User: How can a small helical binder settle against a sheet where aromatic and aliphatic side chains lie among charged ones? The target is a putative exported 24-amino acid repeat protein from Bacteroidota.

Target: MKFIAFLILLSLTACDQKKQSKGQSAVKVAPKVYILVTDTALHNQNGTWMYKGKKANGYIIEQNAEVITGKLPVVDGKENGIAYGWFETGEKRYERNFKNGNRDGVHKIWYKNGKLAALNFFIDDKFEGEQKGYFKSGNLWQSLQYANGYEEGKQKTWNDSGRVVNNFTVKNGKLYGVIGRYDCMSVMQK

Starting 65-residue minibinder: MSEEERRLEIRHKLRKLFMEFLENDPSDSQISDSLYDFFDSEGVPEEDREEYSKEFMSYAEDYRE

Predicted starting complex, target first:
Amino acid sequence: MKFIAFLILLSLTACDQKKQSKGQSAVKVAPKVYILVTDTALHNQNGTWMYKGKKANGYIIEQNAEVITGKLPVVDGKENGIAYGWFETGEKRYERNFKNGNRDGVHKIWYKNGKLAALNFFIDDKFEGEQKGYFKSGNLWQSLQYANGYEEGKQKTWNDSGRVVNNFTVKNGKLYGVIGRYDCMSVMQK
Amino acid sequence: MSEEERRLEIRHKLRKLFMEFLENDPSDSQISDSLYDFFDSEGVPEEDREEYSKEFMSYAEDYRE
């Protein structure tokens, strides 16, 4: 949809494109240079942001009708730091951590009503540890365990009333202790 | 694997796809393409696909409001 969304799709399709940087990057902070995502001098070239023929440094700004909806820090052409997103009406939409072009750290995503929709964790673009999803009510919908981008450990879902709907364990790609319920998507709707 | 367990597996994988949706803010056409590819790769019967798609798009609308 947006350039930011396009970049993330590229990262997903290049599953091991973690940049093997030869440079030192002890502390990387994007300078206060602001580049509109629609700026014709801004291009993403094979996962690297280029601005005016050089690797981009600054914040890529997404906006709609002069309302800022996204702020993506970029250092040496790679996403690095906390990206922020807002709904057009001003509420927080997301906070996403990046390190050298990869999702790395805590990602928070909100509903427009200000309640958390997701709390996800990444290492090198892969889901790691507990991923939590919430109903729009604020009630917990799912708690999913991941290791190295794959389900590993206990997987639980609830309906909006707090009743466990699914509870199973994944170990080395195999399901154990399955509760055999069909309407997980229905639970997601509530 | 029972049919019940297979359907749970499909829905579990759909939840992962939705987590990626939340992370990437895809367009409606990108969502449709991803769901089509997912359903095809998992062998989801054609008669079940419309309901899964409607539920998925409902979640996308809830997030976007």

Reply: It has to cover nonpolar surface without stranding charges. No binder here has been made or tested, so all structures and binding effects are predictions. Each mutant is built on, and compared with, the best design so far, the baseline.

User: Assess whether changing binder leucine 22 to glutamine damages binding.

Reply: It doesn't; predicted binding improves. Both residues hydrogen-bond to target Arg96 through the backbone of helix 1. The binder shifts, but its contacts don't explain the gain. Gln22 joins the baseline.

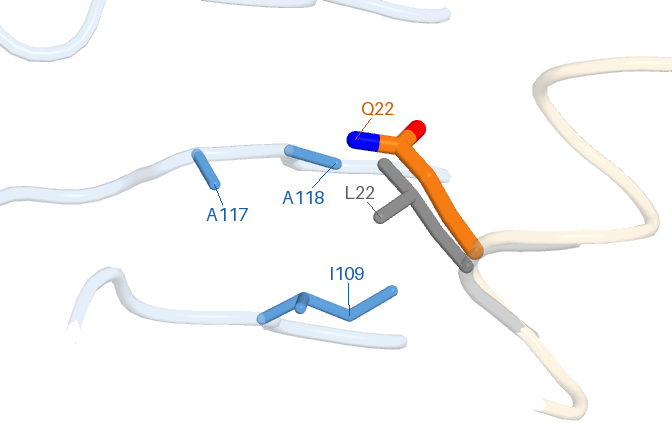
Leucine 22 to glutamine near target Ile109, Ala117 and Ala118, with the old side chain gray, the new orange and the target's residues blue. Each close-up shows one of several predicted models, with close polar atoms joined by dashes; the text follows the consensus of the predictions, so the two can differ.

User: Would you expect glutamate 20 to proline with asparagine 24 to glutamine to help engagement?

Reply: No, they should hinder it severely, and no reliable pose emerges. In the baseline, Glu20 forms a salt bridge with target Arg103 and rests against Phe127, while Asn24 only grazes the target. Proline may also distort helix 1, though neither mutation is isolated.

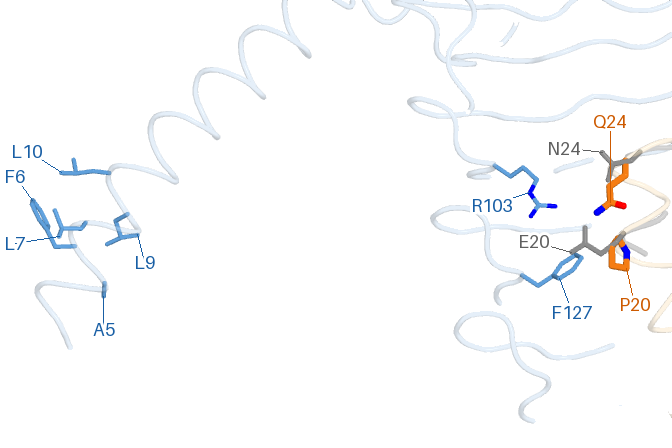
Glutamate 20 to proline and asparagine 24 to glutamine near target Phe6, Arg103 and Phe127.

User: True or false: glutamate 20 to leucine with serine 27 to proline would outperform the baseline.

Reply: False, it is predicted to underperform. Leu20 still meets target Phe127 but loses the Arg103 salt bridge, a plausible cause. Pro27, in a binder loop, hardly reaches the target but could share the blame.

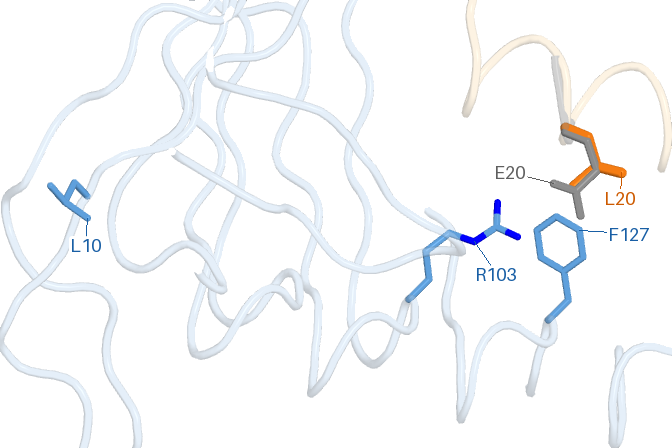
Glutamate 20 to leucine near target Arg103 and Phe127.

User: Statement: lysine 16 to tryptophan would impair recognition. True?

Reply: True, predicted recognition suffers badly, with no dependable placement. From helix 1, Lys16 lies against target Phe127 and Tyr146 and hydrogen-bonds to the Gly149 backbone. A bulky indole probably cannot copy that arrangement.

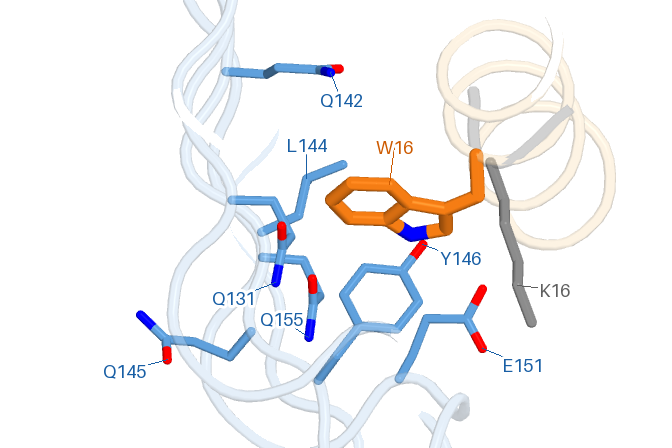
Lysine 16 to tryptophan, overlaid on the earlier pose, near target Leu144, Tyr146 and Glu151.

User: What is your best estimate: does glutamate 23 to aspartate with glutamate 65 to histidine strengthen, weaken or preserve binding?

Reply: Weakens, by this estimate. In helix 1, Asp23 keeps glutamate's links to target Arg96, His107 and Phe122, but trades the Asn120 hydrogen bond for an Arg103 salt bridge. The binder shifts, Gln22 releases target Arg96, and the previously free terminal residue bonds through its backbone to target Lys136. The cause is unresolved.

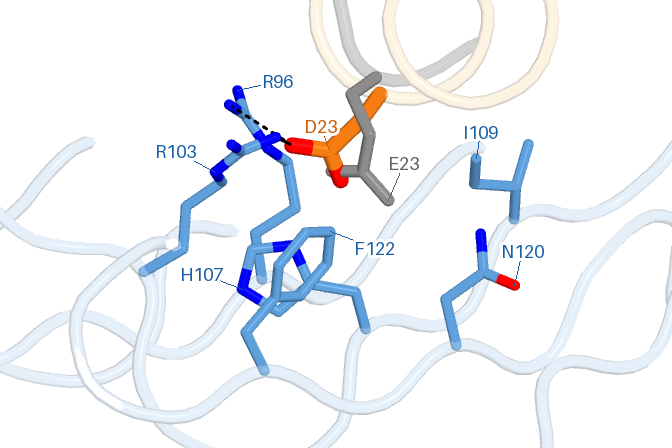
Glutamate 23 to aspartate near target Arg96, Arg103 and Asn120.

User: True or false: leucine 8 to phenylalanine with histidine 12 to arginine would cost some binding.

Reply: False; the mutant gains predicted binding. Phe8 covers target Phe168 and Leu175, as leucine does. Further along helix 1, Arg12 replaces histidine's hydrogen bond to target Glu151 with a salt bridge. Aromatic packing, charge pairing or both may help, and both mutations are kept.

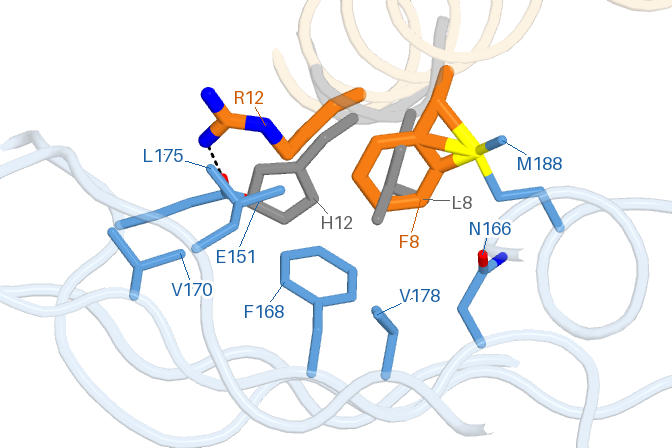
Leucine 8 to phenylalanine and histidine 12 to arginine near target Glu151, Phe168 and Leu175.

User: Assess whether isoleucine 31 to alanine with aspartate 37 to glutamate damages binding.

Reply: It doesn't; predicted binding is stable. Neither helix 2 position has a lasting target contact, before or after. The baseline stands.

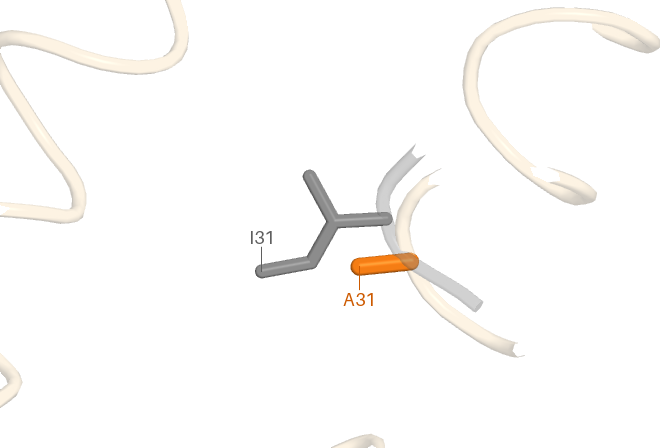
Isoleucine 31 to alanine, with no target residue close enough to draw.

User: Would you expect glutamate 23 to aspartate with glutamine 30 to leucine to help?

Reply: No, modelled engagement seems unaffected, so neither is kept. Asp23 again exchanges target Asn120 for Arg103, and position 30 in helix 2 loses touch with target Phe6. Aspartate thus appears tolerable in some settings.

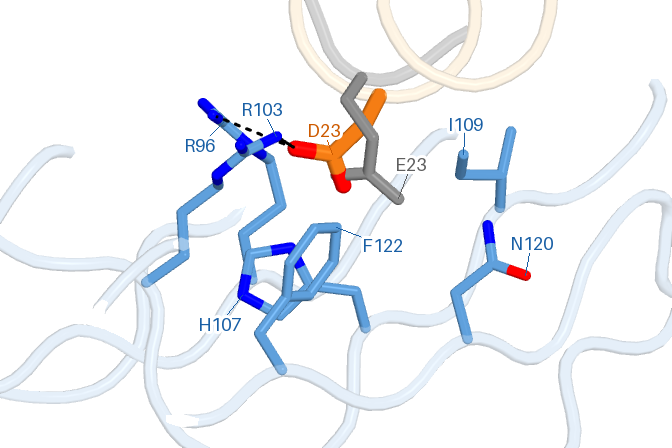
Glutamate 23 to aspartate near target Arg103, His107 and Phe122.

User: True or false: tyrosine 59 to arginine would outperform the baseline.

Reply: False, the two are predicted to tie. Either side chain leans from helix 3 onto target Trp141, suggesting that this contact needs no ring. Tyr59 stays.

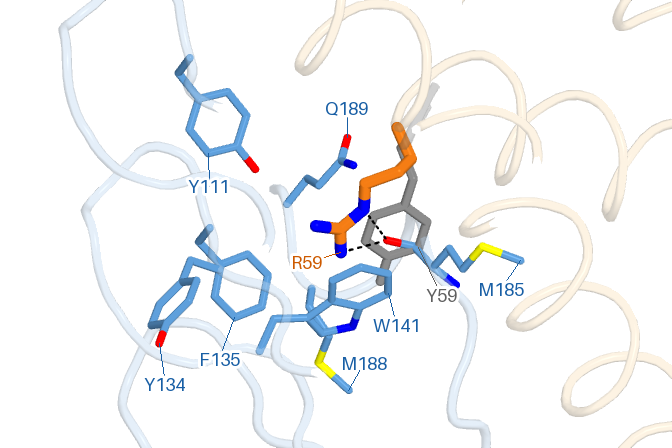
Tyrosine 59 to arginine near target Trp141, Met185 and Met188.

User: Statement: serine 58 to alanine with tyrosine 63 to phenylalanine would impair recognition. True?

Reply: Not true; predicted recognition improves. Tyr63 touches target Ile109, whereas Phe63 also reaches Tyr111 and Ala117, perhaps fitting this nonpolar patch better without a hydroxyl. Position 58 stays clear of the target, though alanine may steady helix 3. Both enter the baseline, their contributions unseparated.

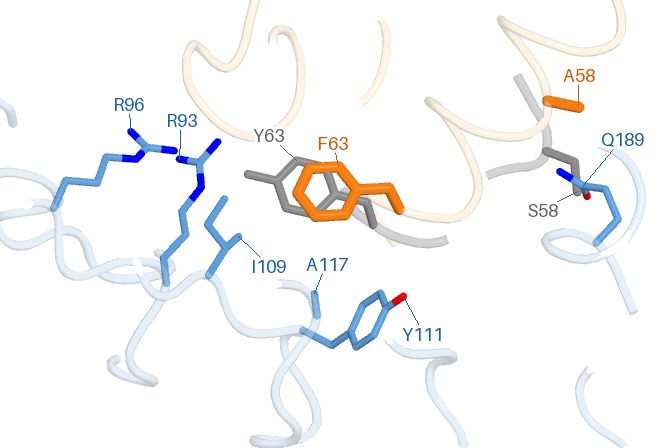
Serine 58 to alanine and tyrosine 63 to phenylalanine, with target Ile109, Tyr111 and Ala117.

User: Could you estimate whether asparagine 24 to lysine with glutamate 61 to lysine strengthens, weakens or preserves binding?

Reply: Preserves it, by this estimate. Asn24 skims target Arg96, while Lys24 approaches the similarly charged Arg103 without evident penalty. Position 61 in helix 3 has no steady partner either way. Neither is adopted.

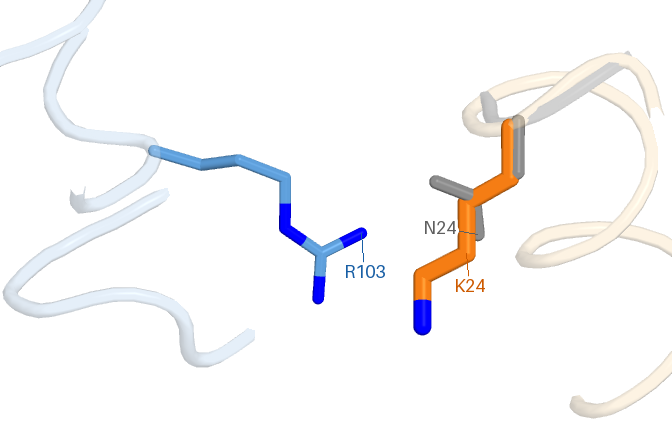
Asparagine 24 to lysine near target Arg103.

User: True or false: phenylalanine 8 to histidine would cost some binding.

Reply: True, predicted binding drops. His8 keeps target Phe168 but exchanges Leu175 for Tyr182. The more polar ring probably suits this greasy patch less well.

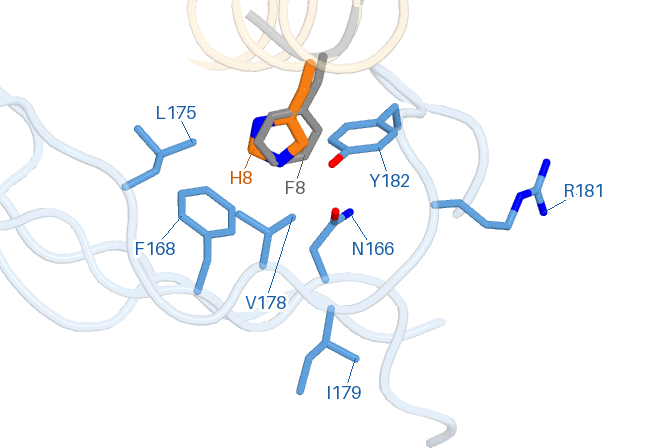
Phenylalanine 8 to histidine near target Phe168, Leu175 and Tyr182.

User: Assess whether asparagine 24 to lysine alone damages binding.

Reply: It doesn't; computed binding holds. Either residue merely brushes target Arg96 from the end of helix 1, and Asn24 remains.

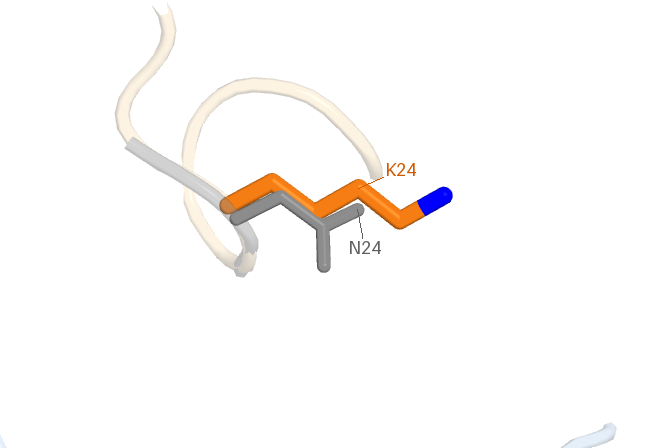
Asparagine 24 to lysine, with no target residue close enough to draw.

User: Would you expect serine 53 to leucine to help engagement?

Reply: No, predicted engagement is about the same. Neither residue holds a target contact from helix 3. New contacts elsewhere, including a salt bridge from binder Glu4 to target Arg181, bring no clear benefit, so Ser53 stays.

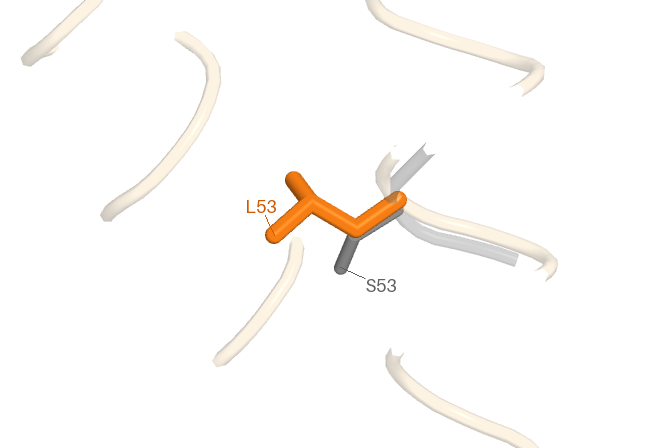
Serine 53 to leucine, with no target residue close enough to draw.

User: True or false: arginine 12 to aspartate with aspartate 62 to tyrosine would outperform the baseline.

Reply: False, it is expected to underperform. Asp12 faces target Glu151 with a like charge, probably turning attraction into repulsion. Tyr62 in helix 3 keeps the backbone bond to target Lys136 and adds Phe135 and Met188, but binder Phe63 leaves target Ile109 and Tyr111. Either mutation could be responsible.

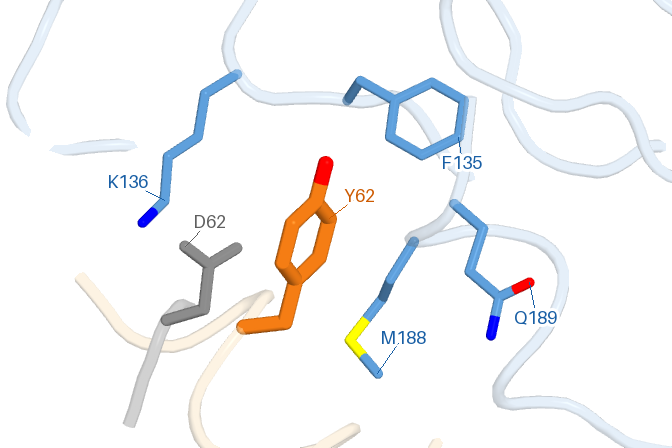
Aspartate 62 to tyrosine near target Phe135, Lys136 and Met188.

User: Statement: phenylalanine 8 to asparagine with glutamate 23 to aspartate would impair recognition. True?

Reply: True, modelled recognition is impaired. Asn8 gives up target Phe168 and Leu175 and only grazes Tyr182. Asp23 loses the bond to target Asn120, and its salt bridge moves from Arg96 to Arg103. Lost nonpolar packing is a likely contributor, given the histidine result.

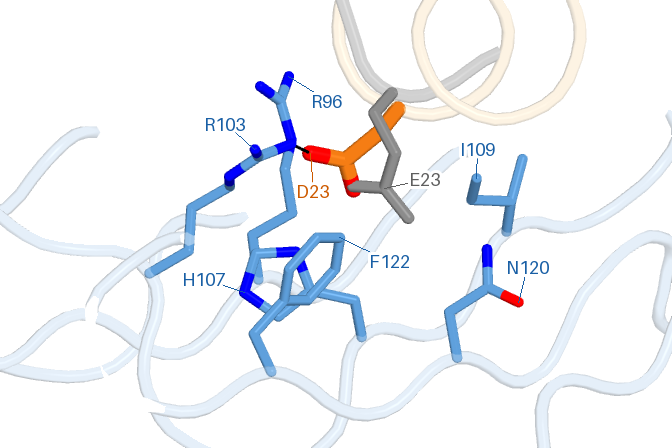
Glutamate 23 to aspartate near target Arg96, Arg103 and His107.

User: Which design comes out best, and what does this target want?

Reply: The best carries Phe8, Arg12, Gln22, Ala58 and Phe63. It is predicted to bind far better than the start, with a confidently modelled interface.

Final sequence: MSEEERRFEIRRKLRKLFMEFQENDPSDSQISDSLYDFFDSEGVPEEDREEYSKEFMAYAEDFRE

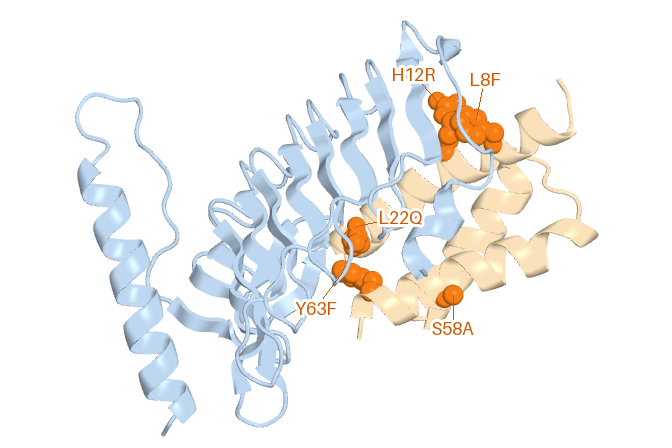
The final complex, target pale blue and binder pale orange, with changed side chains as orange spheres.

The predictions favor an interface led by helix 1. It places a nonpolar ring at position 8 against target Phe168 and Leu175, a positive side chain at 12 beside Glu151, and a slender lysine at 16 reaching the Gly149 backbone. Glutamates at 20 and 23 pair with target Arg103 and Arg96. Binder Phe18 and Met19 add packing, though neither is varied. On helix 3, the favored design sets Phe63 against target Ile109, Tyr111 and Ala117.

The predictions argue against polar residues at 8 and tryptophan at 16. Less certainly, because the evidence comes from paired mutations, they also discourage an acid at 12 and removing the acid at 20.